Biochemist: The target is the bacterial protein GrdX: MDFIIITNNNKVYNFYKETNDVFYFQKKDFLDLLEIVKEEIYKGHKLLSDPIMYNLENSENPYKSIAVSKDTFIDDGVQKKLIDGVISIAKKIPNRKNFSEFSENTLEEFRFIDLNLLTDGTKSFSY

The starting nanobody, numbered sequentially along its chain, is: EVQLLESGGGEVQPGGSLRLSCAASGFTVSTSNMSWYRQAPGKQREWVSTIFRDGRTFYAESVKGRFTISRDNAKNTLYLQMSSLRAEDTAVYYCAKQEENSGLAIGDPDYFDYWGQGTLVTVKP

The two are predicted to dock like this:
């Protein structure tokens, strides 16, 4: 299944840009990215990653990546309820550190971690 | 060689409308990632809107609902229809093209290799 990646991580963008549709938003935080994902879900795209589980594994990392289906489908409301619930939970998450609170070496490690989590979570969809 | 030429700028009253055009040569607009950026005096270049090669459109929050990006395959031209213009929309508007066969990069002008000269939009106070 082909997928679209919505990310604020330029390492993810550079890794996937020639093989997948990647939408890279340099300065958006997690909530901003989820609102973009919501727009795609409301157009009929399907959420292919678990943004809550991903966020738990990556909680201090300001770099986030979310996969949605490239194809659209008729949704009985399940995907819309899911993304609305994810956004509601994300608004309740306590203060997150922003990019300026980290050294460049730490940010580079975080970019790599985000990429690795995405590649692990999407490898079943690459074929 | 890639060339981009913006036109359609001018003076307008608040609440007015303008349509900007970006005539392209050396590539096909309808299969490319194309963006509008703007730069107000003394400010950094700011992303306005993008059309992805598959036709999906994206807008900065400040212009959503007021601006519409589009393209015309026959004329190889990118457009920005601006309505409900405000004083804060005063800027030089640039069209930009990303490299072919790439994903879409928004908010980072370093990923755009080709830029027009710009067209001035002035919204009177």
């Amino acid at each position: 299944m082909d997928f679209i990646i919505i990310t604020n991580n330029n390492k993810v963008y550079n890794f996937y840009k020639e093989t997948n549709d990647v939408f890279y938003f340099q300065k958006k935080d997690f909530l901003d990215l989820l609102e973009i994902v919501k727009e795609e879900i409301y157009k009929g795209h399907k959420l292919l990653s678990d943004p809550i589980m991903y966020n738990l594994e990556n909680s201090e990392n300001p770099y986030k990546s979310i996969a949605v289906s490239k194809d659209t489908f008729i949704d009985d409301g399940v995907q819309k309820k899911l993304i609305d619930g994810v956004i509601s939970i994300a608004k309740k998450i306590p203060n997150r550190k922003n990019f300026s609170e980290f050294s460049e070496n730490t940010l580079e490690e975080f970019r790599f971690i985000d990429l690795n989590l995405l590649t692990d979570g999407t490898k079943s969809f690459s074929y | 060689e890639v060339q981009l030429l913006e036109s359609g700028g001018g003076e307008v009253q608040p609440g007015g409308s303008l349509r900007l055009s970006c005539a392209a040569s050396g590539f096909t607009v309808s299969t490319s990632n194309m963006s509008w950026y703007r730069q107000a005096p003394g400010k950094q270049r700011e992303w306005v809107s993008t059309i992805f090669r598959d036709g999906r459109t994206f807008y900065a929050e400040s212009v959503k609902g007021r601006f519409t990006i589009s393209r015309d395959n026959a004329k190889n031209t990118l457009y920005l229809q601006m309505s409900s213009l405000r004083a804060e929309d005063t800027a030089v508007y640039y069209c930009a093209k990303q490299e072919e066969n790439s994903g879409l990069a928004i908010g980072d002008p370093d990923y755009f290799d080709y830029w027009g000269q710009g067209t001035l939009v002035t919204v009177k106070p």

Every structure and binding outcome here is computed rather than measured.

Would p.Gly107Leu in the binder be expected to raise or lower binding?

Structural biologist: Lower it sharply, most likely. Gly107, in the binder's CDR3 loop, only grazes target Gln26, yet with leucine the complex cannot be modelled reliably. That slight contact doesn't explain the loss. The starting design remains the parent sequence, against which variants are compared.

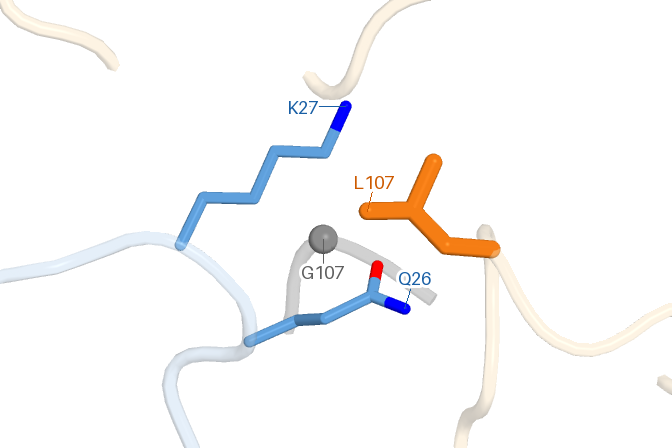
The p.Gly107Leu variant overlaid on the parent pose near target Gln26 and Lys27, with the old residue gray, the new orange and the target blue. Dashes in these pictures mark polar contacts in a single prediction; a bond that most other predictions lack is treated as absent in the text.

Biochemist: True or false: p.Asn101Gly would favor binding.

Structural biologist: False; predicted binding is about the same. This CDR3 position trades a glancing contact with target Glu18 for one with Lys17, to which binder Ser102 gains a backbone hydrogen bond. The substitution is not kept.

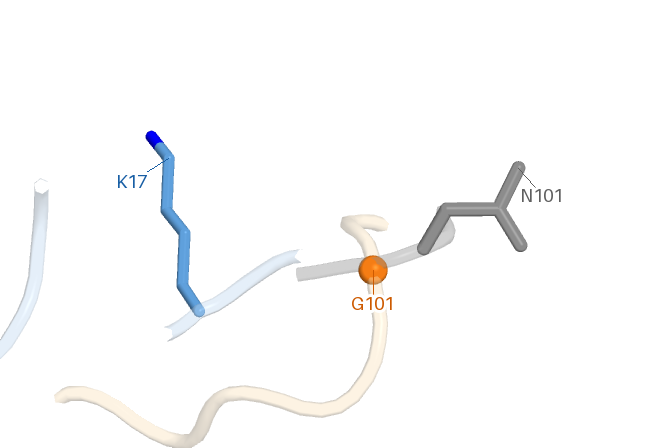
The p.Asn101Gly substitution beside target Lys17.

Biochemist: Predict the effect of p.Arg53Tyr/p.Ala105Phe on complex formation.

Structural biologist: It is predicted to be strongly disfavored. Binder Arg53, in CDR2, brushes target Asp21, while Ala105 rests against target Tyr13. The variant has no dependable placement. Phenylalanine may crowd Tyr13, but either substitution could be responsible, and both are dropped.

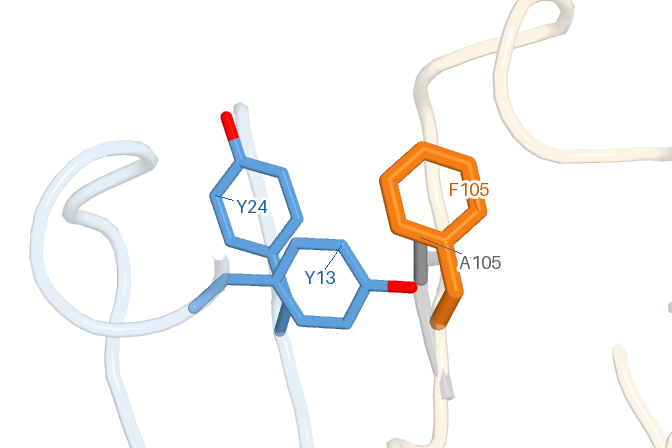
The p.Ala105Phe substitution near target Tyr13 and Tyr24.

Biochemist: For p.Phe52Arg/p.Gly103Arg, which way does binding move, if at all?

Structural biologist: Steeply downward, in the prediction. Binder Phe52 lies against target Asp21 and Phe23, and the backbone of binder Gly103 hydrogen-bonds to target Tyr13 and Lys17. Long, charged side chains may fit poorly here, though no reliable complex emerges to show it. The parent sequence stays.

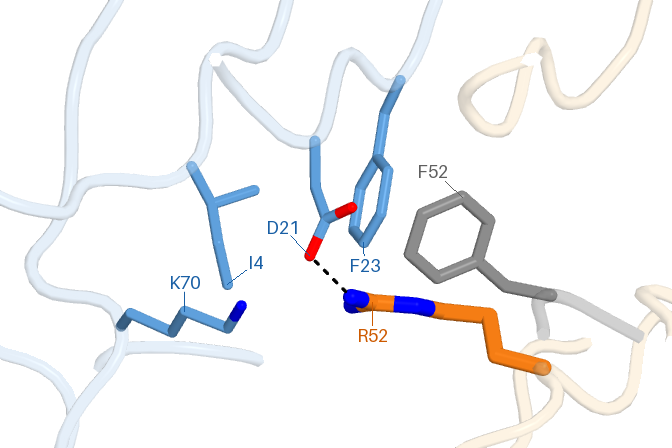
The p.Phe52Arg substitution among target Ile4, Asp21, Phe23 and Lys70.

Biochemist: Is p.Ile106Val/p.Asp108Tyr neutral for binding?

Structural biologist: No, it's predicted to be detrimental. Binder Ile106 forms backbone hydrogen bonds with target Tyr24 and Gln26 and leans on Phe25, while binder Asp108 meets Gln26. The variant's placement is uncertain, so shortening one side chain can't be separated from enlarging the other. Neither is retained.

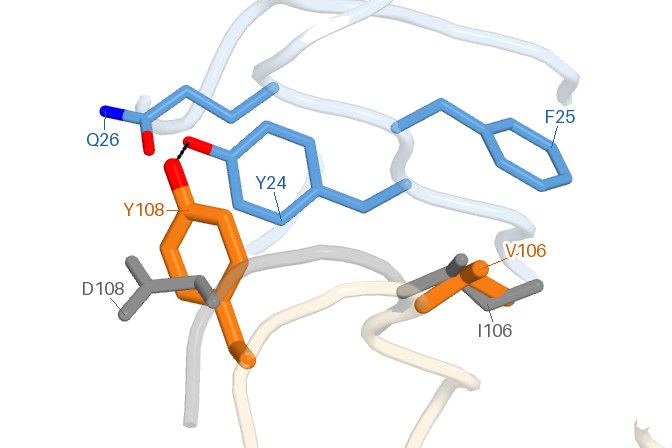
The p.Ile106Val/p.Asp108Tyr pair along target Tyr24, Phe25 and Gln26.

Biochemist: Would p.Ser102Arg be expected to raise or lower binding?

Structural biologist: Raise it, most likely. Binder Ser102 only skims target Tyr13 and Lys17. Arginine forms a salt bridge with target Asp21, lies along Thr19 and Asn20, and hydrogen-bonds to the backbones of Thr19 and Val22. Its reach and positive charge seem to suit this acidic loop, despite target Lys70 nearby. This becomes the parent sequence.

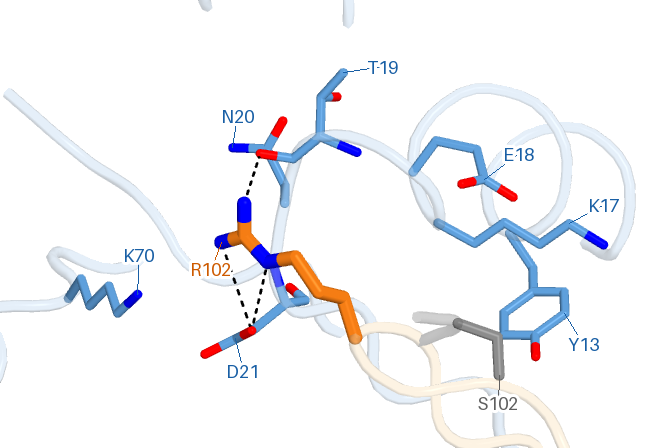
The p.Ser102Arg substitution with target Thr19, Asn20, Asp21 and Lys70.

Biochemist: True or false: relative to that parent sequence, p.Leu104Ala would favor binding.

Structural biologist: True, as modelled. Like leucine, binder Ala104 pairs its backbone with target Val22 and Tyr24 and touches Phe23. The unchanged contacts don't explain the gain, although backbone pairing needs no large side chain. Alanine is carried forward.

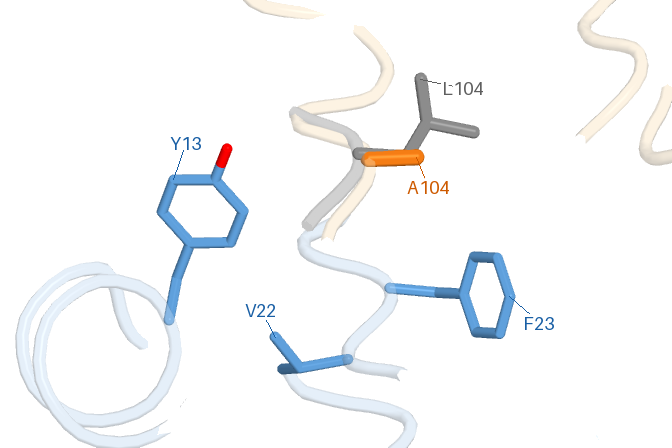
The p.Leu104Ala substitution near target Tyr13, Val22 and Phe23.

Biochemist: Predict how p.Arg102Tyr/p.Tyr111Arg affects complex formation.

Structural biologist: It is predicted to be heavily disfavored. Binder Arg102 now forms salt bridges with target Asp2 and Asp21, and binder Tyr111 sits against target Tyr13 and Tyr24. This step removes both the charge facing the acids and the ring facing the aromatics. Either loss could matter, and no trustworthy arrangement is found. The parent sequence stands.

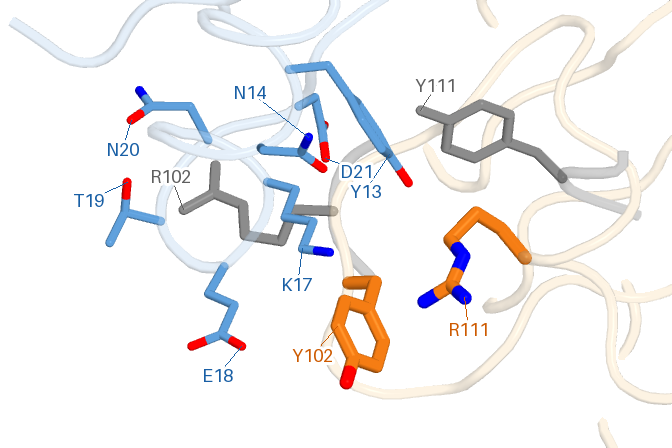
The p.Arg102Tyr/p.Tyr111Arg pair with target Tyr13, Asn14, Thr19 and Asp21.

Biochemist: Indicate the direction of any binding change with p.Arg56Lys/p.Gly107Ala.

Structural biologist: Downward: computed binding deteriorates greatly. Binder Arg56 rests on target Phe23 and forms a salt bridge with Glu40; binder Gly107 grazes target Gln26. Lysine keeps the charge but lacks arginine's flat guanidinium group, which may matter. The variant can't be placed with confidence, and alanine could equally be responsible. Both are discarded.

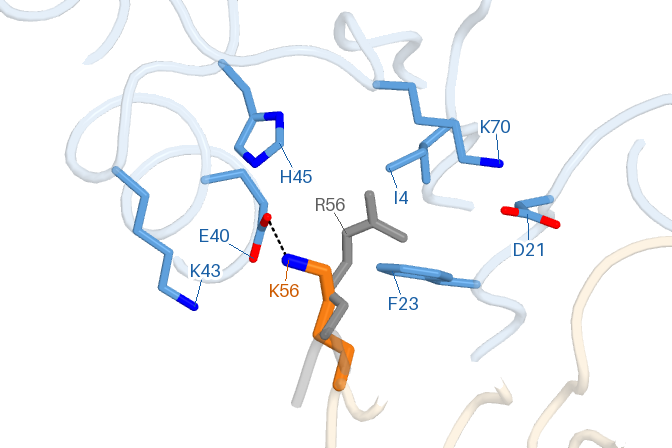
The p.Arg56Lys substitution near target Phe23, Glu40, Lys43 and His45.

Biochemist: Is p.Asp108His a neutral change?

Structural biologist: No, it's predicted to be highly detrimental. Binder Asp108 nestles against target Gln26, and histidine leaves the binding mode unresolved. The position may prefer a small acidic residue, consistent with the earlier tyrosine variant. Aspartate stays.

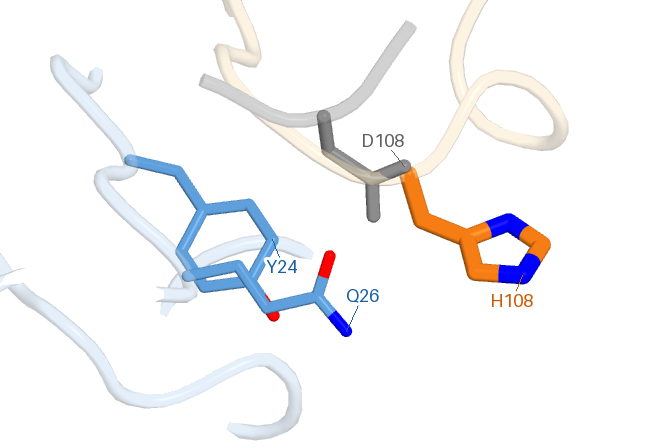
The p.Asp108His substitution beside target Tyr24 and Gln26.

Biochemist: Would p.Gly107Asp/p.Asp110Arg raise or lower binding?

Structural biologist: Raise it, the prediction says. Where glycine made little contact, binder Asp107 fits against target Phe25 and Gln26 and hydrogen-bonds to the backbones of Gln26 and Lys27. Binder position 110, previously without a steady partner, now brushes target Asn10, Tyr24 and Gln26. Elsewhere, binder Asp108 gains a hydrogen bond to target Tyr24 and binder Asp54 no longer sits near the like-charged target Asp21, though some hydrogen bonds disappear. Asp107 looks more involved, but isn't tested alone. Both join the parent sequence.

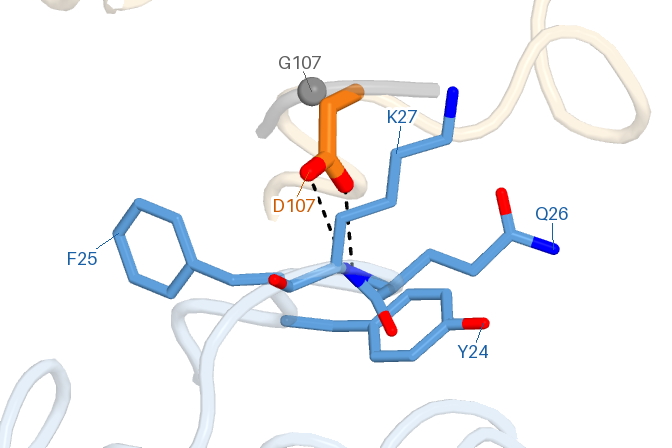
The p.Gly107Asp substitution along target Tyr24, Phe25, Gln26 and Lys27.

Biochemist: True or false: p.Ile106Trp/p.Asp107Leu would favor binding.

Structural biologist: False; it is expected to disfavor binding severely. Both parent residues contact target Phe25, and the variant yields no convincing complex. Tryptophan may be too bulky, and leucine's side chain cannot hydrogen-bond to target Gln26 or Lys27. Neither is kept.

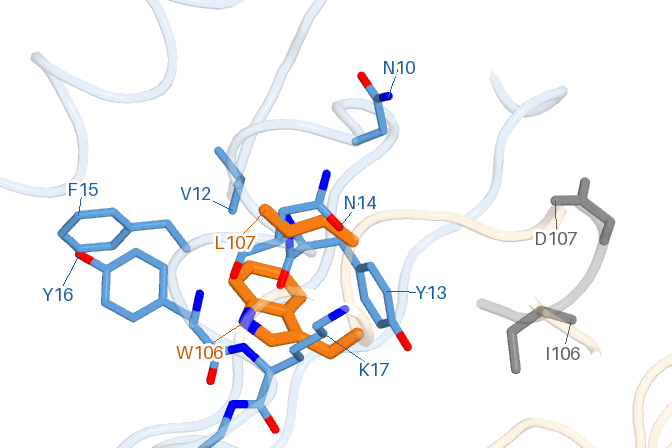
The p.Ile106Trp/p.Asp107Leu variant overlaid on the parent pose, with target residues including Asn10, Tyr13, Asn14 and Lys17.

Biochemist: Predict the effect of p.Asn101Gly on complex formation in the current parent sequence.

Structural biologist: It is predicted to be essentially unaffected. Binder Asn101 now rests on target Lys17, whereas glycine only skirts Lys17 and Glu18. Binder Asp108 gains a hydrogen bond to target Gln26. The asparagine side chain appears dispensable, but the parent sequence is unchanged.

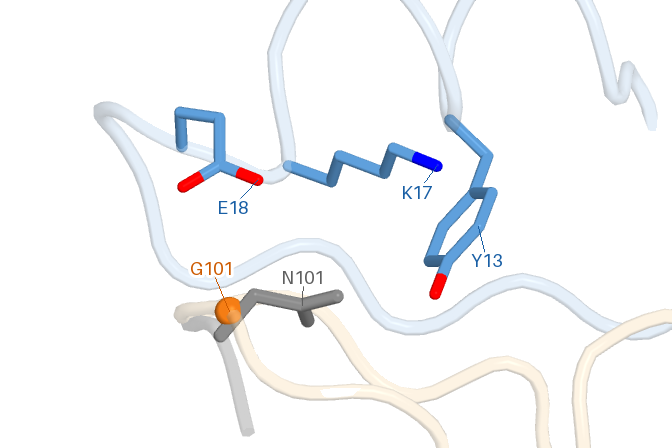
The p.Asn101Gly substitution near target Tyr13, Lys17 and Glu18.

Biochemist: For p.Phe52Ile/p.Asn101Gly, what is the direction of any change?

Structural biologist: Upward: predicted binding improves. Binder Ile52 contacts target Phe23 as phenylalanine does, Gly101 loosens the contact with target Lys17, and binder Phe58 gains packing against target Ile36. Since glycine alone is neutral in the previous step, isoleucine probably supplies the gain, perhaps by letting CDR2 settle closer. Both are carried forward.

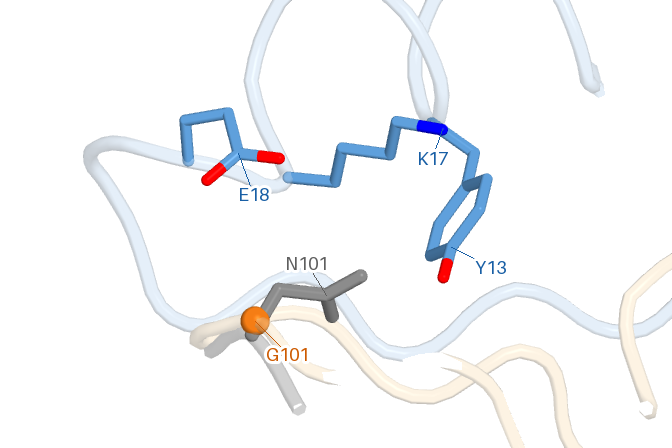
The p.Asn101Gly substitution from this pair, with target Tyr13, Lys17 and Glu18.

Biochemist: Is p.Arg102Ser/p.Ala104Trp neutral as far as binding goes?

Structural biologist: No, it's computed to be very detrimental. Binder Ser102 keeps a backbone bond to target Lys17 but loses the salt bridges to Asp2 and Asp21. Trp104 retains the backbone pairing and adds contact with target Asp21 and Phe23, while binder Glu99 loses target Tyr13 and Lys17. Lost charge and added bulk may both contribute. The parent sequence stays.

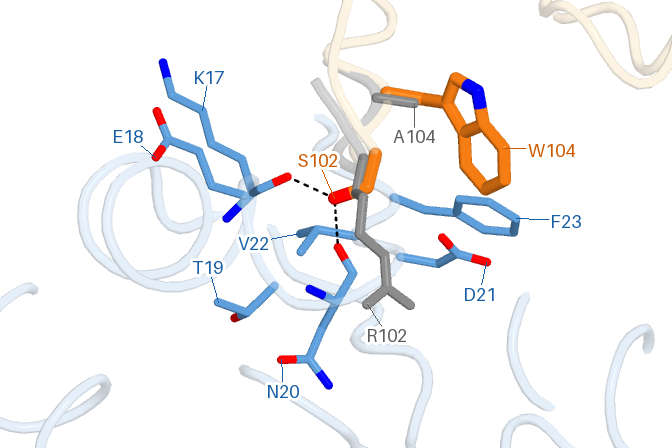
The p.Arg102Ser/p.Ala104Trp pair along target Lys17 through Phe23.

Biochemist: Would p.Phe58Leu/p.Asp108Ser be expected to raise or lower binding?

Structural biologist: Lower it considerably, most likely. Binder Leu58 still meets target Phe25 but no longer reaches Ile36. Ser108 hydrogen-bonds to target Gln26 instead of Tyr24, and binder Ala105 and Tyr111 lose some packing. The smaller side chains may fill the interface less well, though their effects aren't separated. Both are dropped.

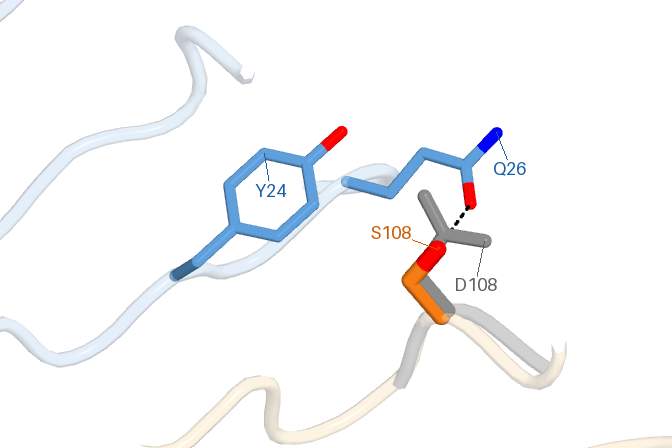
The p.Asp108Ser substitution beside target Tyr24 and Gln26.

Biochemist: True or false: p.Gly103Val/p.Ala105Val would favor binding.

Structural biologist: False; predicted binding falls markedly. Binder Val103 touches target Tyr13, Lys17 and Val22 but loses glycine's backbone bond to Lys17. Val105 meets target Tyr13 and Tyr24 as alanine does, while binder Glu99 loses its hydrogen bond and salt bridge. Branched side chains may displace the loop, and neither is retained.

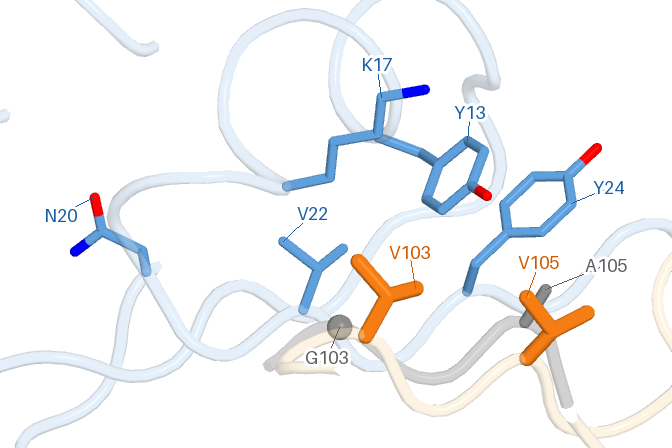
The p.Gly103Val/p.Ala105Val pair near target Tyr13, Lys17, Val22 and Tyr24.

Biochemist: Which design ranks highest overall?

Structural biologist: The one carrying p.Phe52Ile/p.Asn101Gly/p.Ser102Arg/p.Leu104Ala/p.Gly107Asp/p.Asp110Arg, with a confidently modelled interface and far better predicted binding than the start: EVQLLESGGGEVQPGGSLRLSCAASGFTVSTSNMSWYRQAPGKQREWVSTIIRDGRTFYAESVKGRFTISRDNAKNTLYLQMSSLRAEDTAVYYCAKQEEGRGAAIDDPRYFDYWGQGTLVTVKP

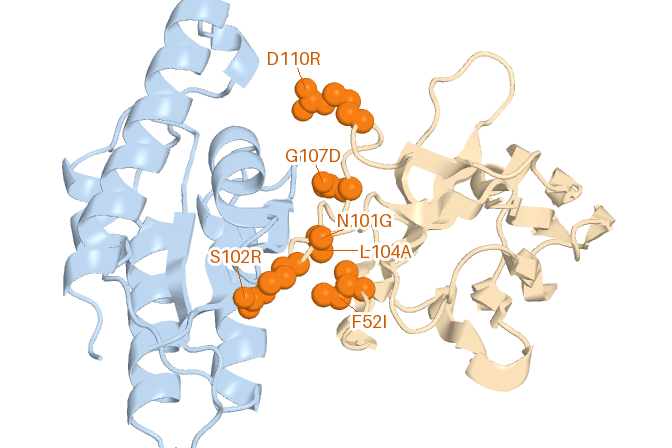
The whole final complex, with the target pale blue, the binder pale orange and side chains that differ from the start as orange spheres.

Biochemist: What does GrdX want from a binder?

Structural biologist: The predictions favor a CDR3 whose backbone pairs with the target strand at Val22 and Tyr24, with small binder residues at 103 to 105 and Ile106 against target Phe25. Charged residues flank that stretch: binder Arg102 reaches target Asp2 and Asp21, Glu99 meets target Lys17, and Asp107 and Asp108 hydrogen-bond around target Tyr24 to Lys27. Binder Tyr111 covers target Tyr13 and Tyr24, while binder position 101 accepts asparagine or glycine.

In CDR2, they favor hydrophobic Ile52 on target Phe23, aromatic Phe58 across target Phe25 and Ile36, and Arg56 paired with target Glu40.

They disfavor leucine at binder position 107 and histidine at 108. With less certainty, because those substitutions come in pairs, they also argue against adding bulk at 103 to 106 or replacing Arg56, Phe58 or Tyr111.